# Designing a minibinder for a putative pre-16S rRNA nuclease

The target is a putative pre-16S rRNA nuclease from Candidatus Magasanikbacteria.

Target sequence: MNILAIDYGSKNIGLAWVQAGLDVVLPFGRISALSGTGKGRGGVEDVARVIKEEGVGLAVVGLPLGLDGKENENTRRVRSFARELRQAAGIPVKLFDERFTSQAADRLGQGGASRDEKAAMAILETYLGQEKRSGSGPDRL

Starting binder sequence: SEEERRAYRRALEKIYGQYEPALGSPNYSKRIRRALIRMMFFQAHAEAGLPPPTEEEAELYLEAVADTLYDPTVEDLEEAFAEVVAAQ

All structures and binding effects here are computed rather than measured, so they may be mistaken.

## R to Y at position 31

Replacing R with Y at binder position 31 is predicted to be severely damaging. In the starting design, R31 in helix 2 lies against target F28 and hydrogen-bonds to its backbone. The variant has no reliable bound pose, so its contacts cannot be read. A rigid aromatic ring may be unable to reproduce arginine's flexible reach. The starting design remains the baseline.

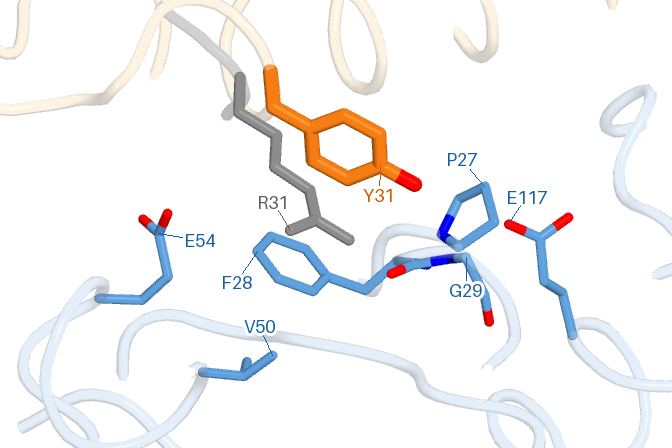
R to Y at position 31, with the old side chain in gray, the new one in orange and target residues, including F28, V50 and E54, in blue. Throughout, dashed lines are the polar contacts of just the one model drawn; the text follows the consensus of the predictions, so the two can differ.

## Q to K at position 18

With Q to K at position 18, the modelled interaction gets stronger. Q18, in helix 1, only grazes target V24, and lysine makes no lasting contact. Nearby, binder A22 settles against V24, while binder Y28 meets target L22 and loses its hydrogen bond to target Q19. The benefit therefore seems indirect. This variant becomes the baseline.

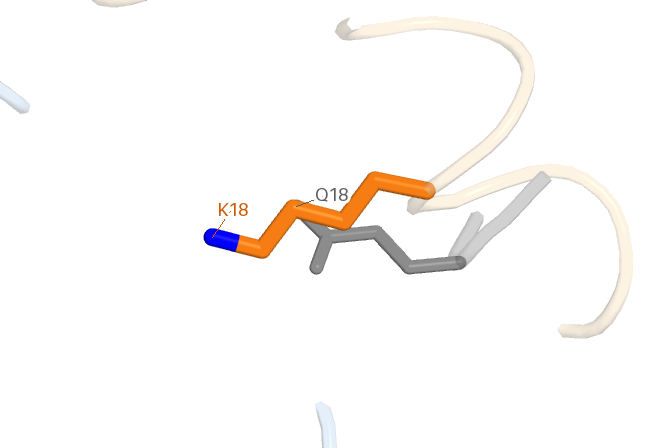
Q to K at position 18, with no target residue near enough to draw.

## L to M at position 36

The modelled interaction gets much weaker with L to M at position 36. Both side chains reach from helix 2 to target L26. Around them, binder K18 takes over from A22 against target V24, and binder Y28 trades target L22 for its earlier bond to Q19. Branched leucine may fit this hydrophobic spot better than flexible methionine, though the contacts hardly explain so large a loss. L36 stays.

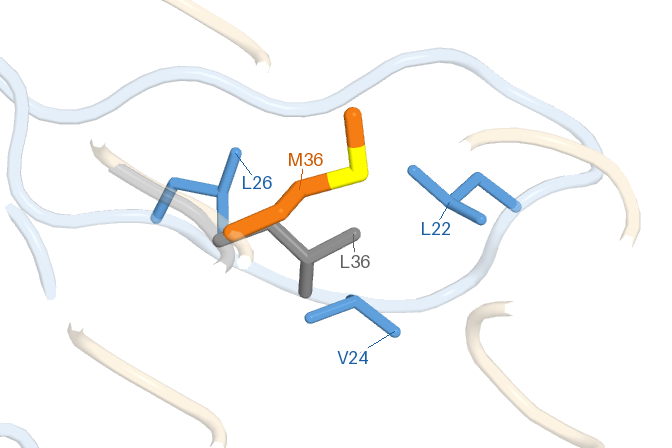
L to M at position 36, beside target L22, V24 and L26.

## N to T at position 27, R to M at 33, A to S at 35 and V to Q at 85

Together, these four replacements are predicted to be advantageous. In the binder's loop, T27 forms a hydrogen bond to target Q19, whereas asparagine had no stable contact. In helix 2, S35 keeps alanine's contact with target L26 and adds a hydrogen bond to the backbone of P27. Positions 33 and 85 do not engage the target before or after.

The new polar contacts are plausible contributors, but no replacement can be credited individually. All four enter the baseline.

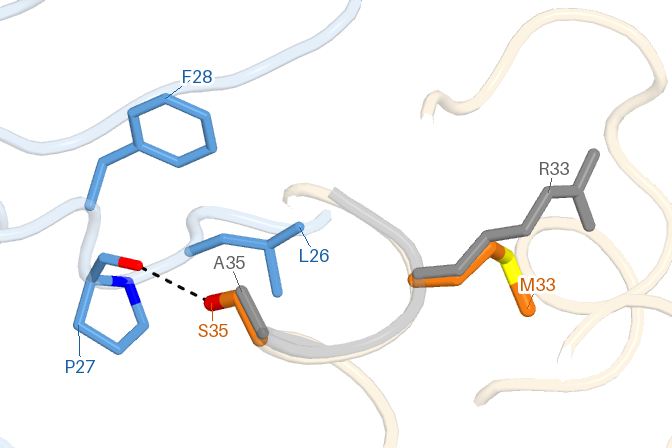
A to S at position 35 and R to M at 33, with target L26, P27 and F28.

## S to G at position 35

S to G at position 35 makes the modelled interaction much weaker. Glycine cannot make serine's hydrogen bond to the target's P27 backbone, and it only brushes L26. Binder A22 also leaves target V24, and binder T27 loses its bond to Q19. Removing the side chain probably costs both fit and helix stability, since glycine makes the backbone more flexible. The baseline keeps S35.

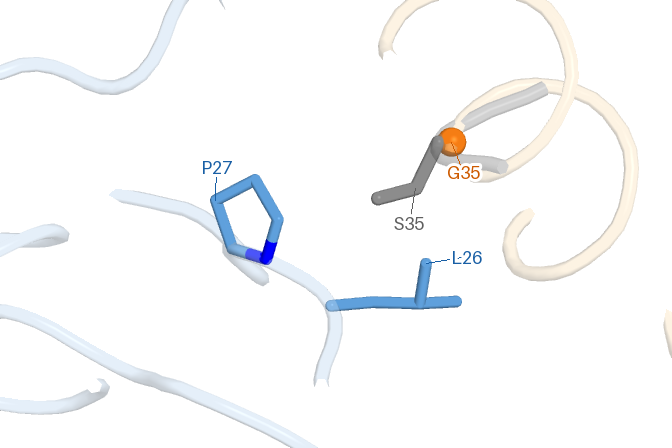
S to G at position 35, next to target L26 and P27.

## I to A at position 32

Changing I to A at position 32 strengthens the modelled interaction. Despite its size, alanine still touches target W17 and F28, as isoleucine did. Binder S25 gains a hydrogen bond to target Q19, and binder R31 now rests against target E54. A smaller side chain may let helix 2 sit more comfortably against the aromatic rings, helping its neighbours reach their partners. A32 joins the baseline.

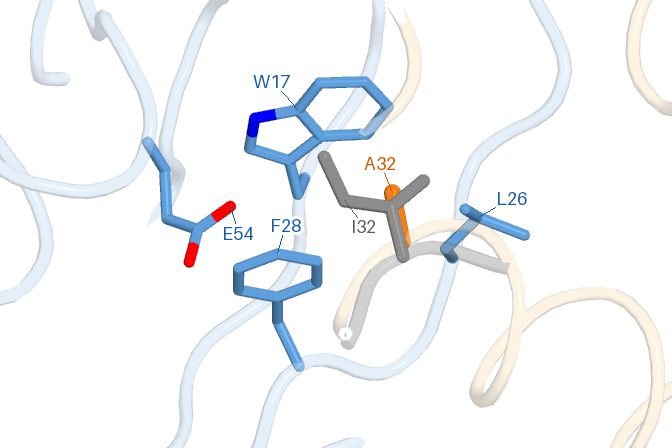
I to A at position 32, facing target W17, L26, F28 and E54.

## A to G at position 22

A to G at position 22 is predicted to be damaging. In the current baseline, this helix 1 alanine lightly touches target L22 and V24. Glycine loses that contact, although binder Y28 picks up target L26. The methyl group may matter both for covering hydrophobic surface and for stabilizing its helix. A22 is retained.

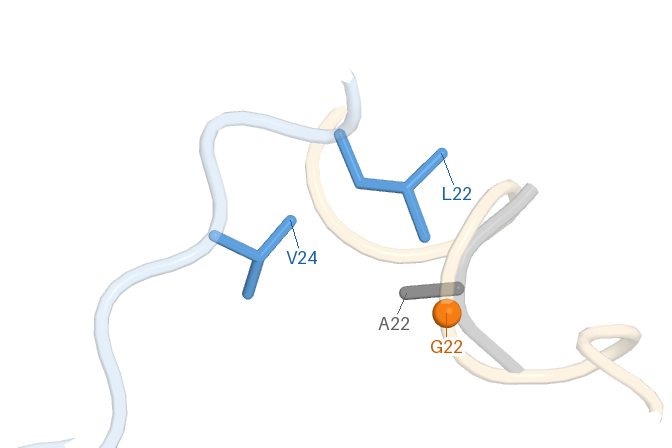
A to G at position 22, near target L22 and V24.

## A to M at position 32

After A to M at position 32, the modelled interaction is far weaker. Methionine meets the same target residues as alanine, W17 and F28, so the identity of its partners does not explain the drop. Taken with the isoleucine result, it suggests that there is little room for bulk here. The baseline is unchanged.

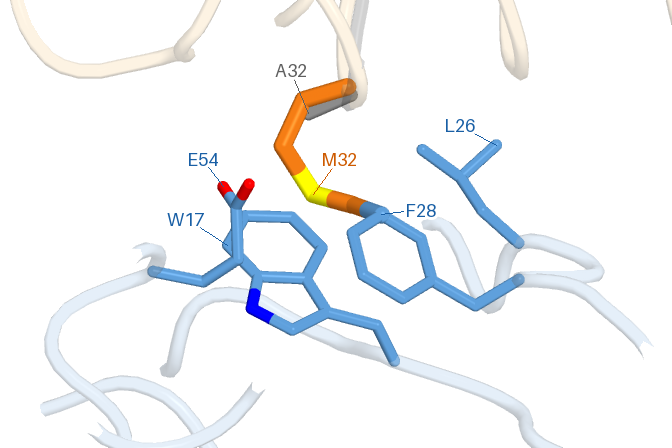
A to M at position 32, with target W17, L26, F28 and E54.

## A to P at position 32

A to P at position 32 is predicted to be tolerated, with no clear gain or loss. Proline keeps the contacts with target W17 and F28, though binder S25 loses its bond to target Q19. Proline often disrupts helices, but this site lies near the start of helix 2, where it is more easily accommodated. Its compact ring also fits the idea of limited space. Alanine stays in the baseline.

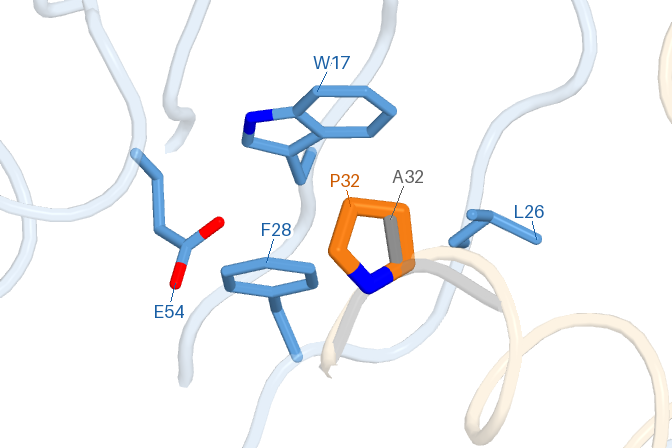
A to P at position 32, opposite target W17, L26, F28 and E54.

## P to H at position 21, A to S at 22, A to L at 32 and M to I at 39

This combination is predicted to be very damaging, and it yields no dependable pose. In the baseline, binder P21 grazes target L22, and binder A22 grazes L22 and V24. Binder A32 meets target W17 and F28, while M39 spans target L26 and G111. Leucine may crowd position 32, and isoleucine may lack methionine's reach, but these effects cannot be separated. None is kept.

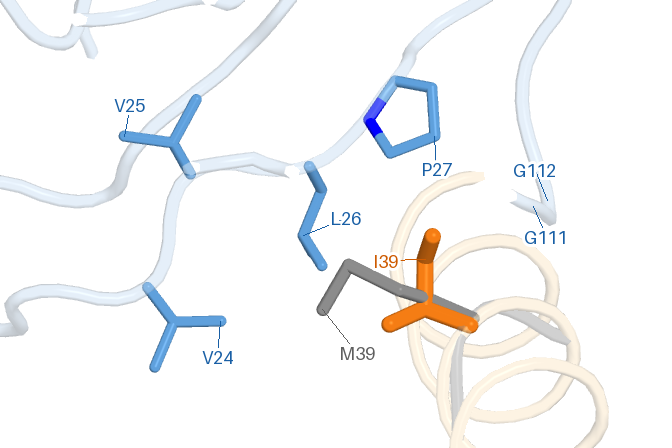
M to I at position 39, with target V24, V25, L26, P27, G111 and G112.

## Y to F at position 19, A to T at 22, L to F at 36 and F to L at 42

The modelled interaction weakens greatly with these replacements. Binder F19 loses tyrosine's contact with target V24, and T22 only skims target L22. Binder F36 now reaches V24 as well as L26, and binder Y28 also gains L26. Binder L42 keeps target G112 but loses G111.

Elsewhere, binder S25 and R38 lose their hydrogen bonds to target Q19 and G112, and binder A46 leaves target Q110. With losses at both ends of the interface, no single cause stands out. The baseline holds.

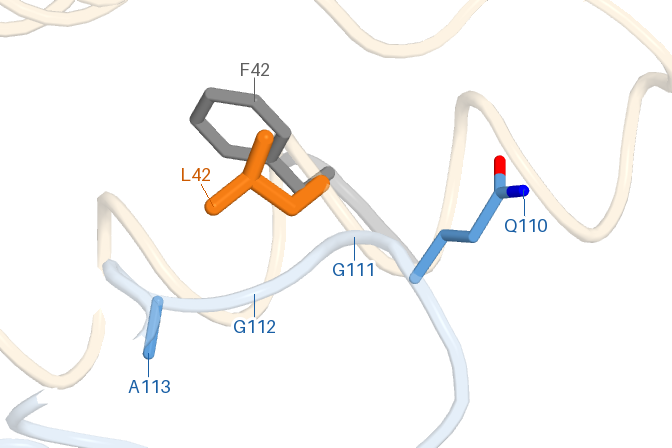
F to L at position 42, beside target Q110, G111, G112 and A113.

## F to L at position 42

On its own, F to L at position 42 is predicted to be damaging. Phenylalanine in helix 2 covers target G111 and G112, whereas leucine reaches only G112. Again, binder R38 loses its bond to the G112 backbone and binder A46 leaves target Q110. Glycines expose backbone on which a flat ring can lie, so F42 probably steadies this whole region. It remains in the baseline.

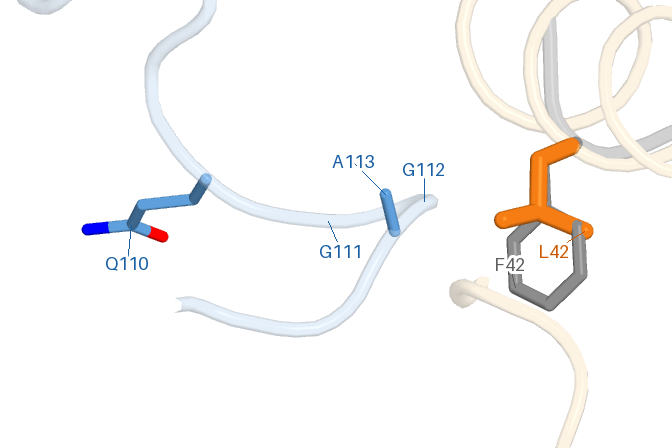
F to L at position 42 alone, with the target loop from Q110 to A113.

## Y to F at position 19, P to L at 21, S to A at 25 and L to F at 36

A much weaker modelled interaction follows from this set. Binder F19 leaves target V24 and merely brushes L108, while L21 loses proline's light touch on target L22. Binder A25 grazes L22 but has no hydroxyl to bond with target Q19. Binder F36 again extends to V24 alongside L26, and binder A46 loses target Q110.

Both variants pairing F19 with F36 fare poorly, perhaps because the larger residue at 36 displaces residue 19 from V24, but neither replacement is tested alone. The set is discarded.

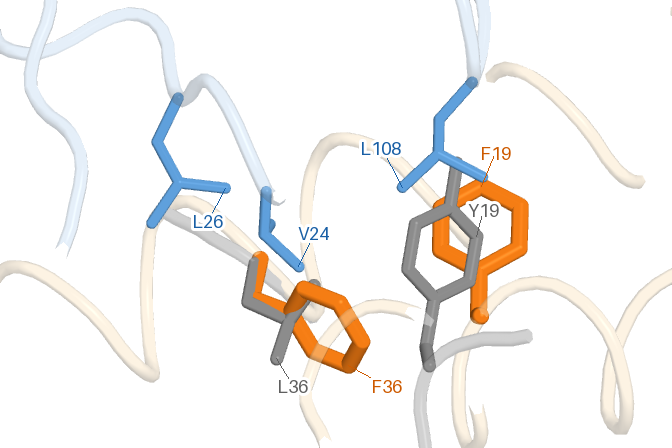
L to F at position 36 and Y to F at 19, with target V24, L26 and L108.

## Y to F at position 28, R to L at 38, F to H at 42 and A to T at 46

These replacements together weaken the modelled interaction. Binder F28 preserves tyrosine's contacts with target W17, Q19 and L22, and binder H42 still covers target G111 and G112. In helix 2, however, L38 cannot supply arginine's hydrogen bond to the G112 backbone, and T46 makes lighter contact with target Q110 than alanine does. A looser hold on this target loop is a plausible, unproven cause. The baseline stands.

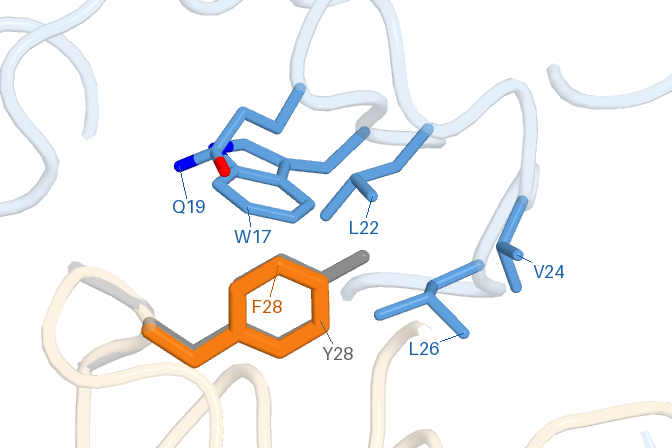
Y to F at position 28, among target W17, Q19, L22, V24 and L26.

## Y to F at position 19, A to Y at 22, R to I at 31 and L to Y at 36

The predicted damage from this group is severe, and no bound arrangement can be trusted. In the baseline, binder Y19, A22 and L36 sit around the target's hydrophobic L22, V24 and L26, where new tyrosines could cause crowding. Isoleucine also cannot form binder R31's side-chain hydrogen bond to the target's F28 backbone. Either could contribute, and none of the replacements is carried forward.

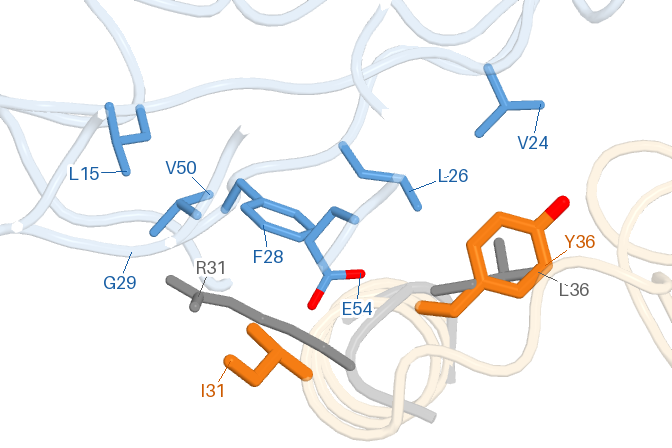
R to I at position 31 and L to Y at 36, with target residues including V24, L26, F28 and E54.

## Y to R at position 28

With Y to R at position 28, the modelled interaction gets weaker. From the binder's loop, tyrosine nestles against target W17, Q19 and L22, but arginine keeps only Q19. A flexible, charged side chain appears to cover this largely hydrophobic patch less well than an aromatic ring. Y28 is kept.

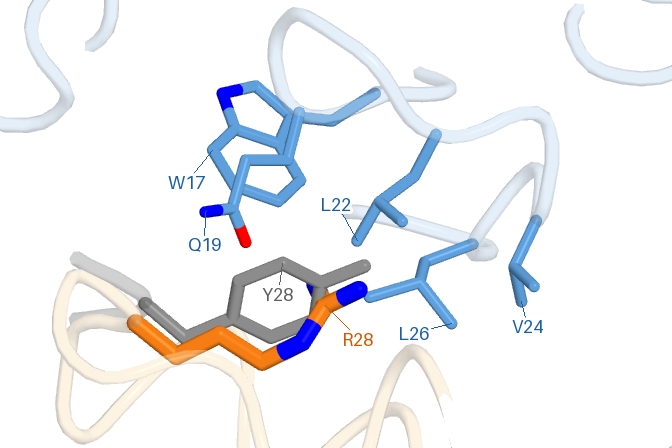
Y to R at position 28, with target W17, Q19, L22, V24 and L26.

## A to L at position 46

A to L at position 46 leaves the modelled interaction about the same. Both residues touch target Q110 from helix 2, and leucine finds no new partner. The site seems to have room for extra bulk without rewarding it. The baseline retains alanine.

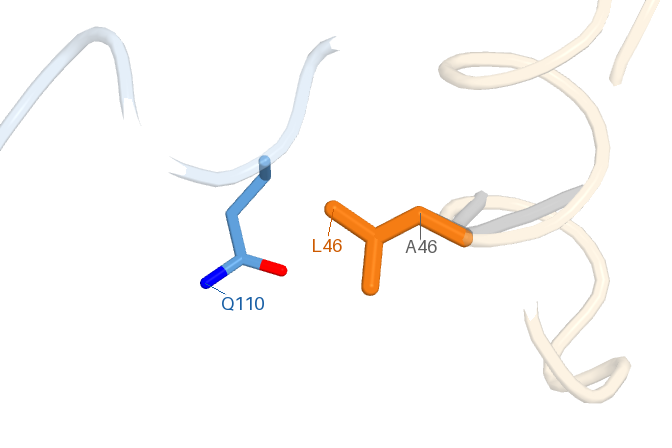
A to L at position 46, next to target Q110.

## R to V at position 31, A to V at 32, M to H at 39 and A to H at 46

This variant's replacements are predicted to be strongly damaging. Binder V31 still touches target F28 but loses the backbone hydrogen bond and the contact with E54. Binder V32 keeps target W17 and F28, H39 keeps L26 but loses G111, and H46 only grazes Q110. In the binder's loop, S25 and T27 lose their bonds to target Q19, while Y28 gains one and leaves target L22. The losses are too widespread to assign to one replacement, and the baseline is kept.

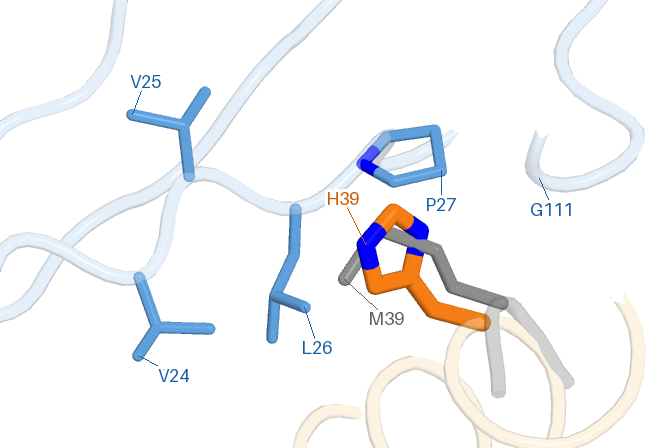
M to H at position 39, with target V24, V25, L26, P27 and G111.

## The resulting design

The best design carries Q to K at position 18, N to T at 27, I to A at 32, R to M at 33, A to S at 35 and V to Q at 85. Its modelled interaction is far stronger than that of the starting design, and its interface is predicted with confidence.

Its sequence is: SEEERRAYRRALEKIYGKYEPALGSPTYSKRAMRSLIRMMFFQAHAEAGLPPPTEEEAELYLEAVADTLYDPTVEDLEEAFAEVQAAQ

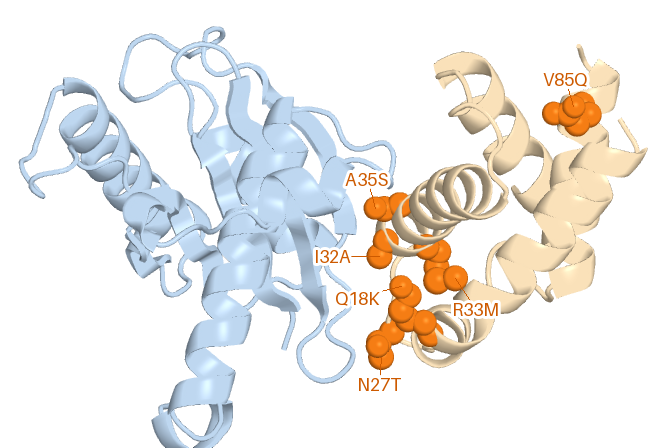
The whole complex, with the target in pale blue, the binder in pale orange and side chains that differ from the start as orange spheres.

## What the predictions favor against this target

Along the target's strands, the predictions favor a close fit from binder helix 2. Position 31 suits arginine, which reaches the target's F28 backbone and E54. Position 32 needs a compact residue, alanine or proline, against W17 and F28. Serine at 35 bonds to the P27 backbone, and leucine at 36 covers L26. Methionine at 39 bridges L26 and G111, though it is never varied alone.

In the binder's loop, an aromatic ring at 28 suits target W17, Q19 and L22. The hydroxyls of binder S25 and T27 bond to Q19, and that of S29 to E54, although their individual value is untested. In helix 1, Y19 and A22 sit by target V24, and lysine at 18 appears to help indirectly.

At the target's glycine-rich loop, the predictions favor phenylalanine at binder position 42, with R38 bonding to the G112 backbone. The backbone of binder Q43 bonds to that of target Q110, and either alanine or leucine serves at 46.

The choices to avoid are glycine at 22 or 35, arginine at 28, tyrosine at 31, bulky residues at 32, methionine at 36 and leucine at 42. Keeping the same contact partners is not enough in these models, where size and shape appear to matter as much as hydrophobicity.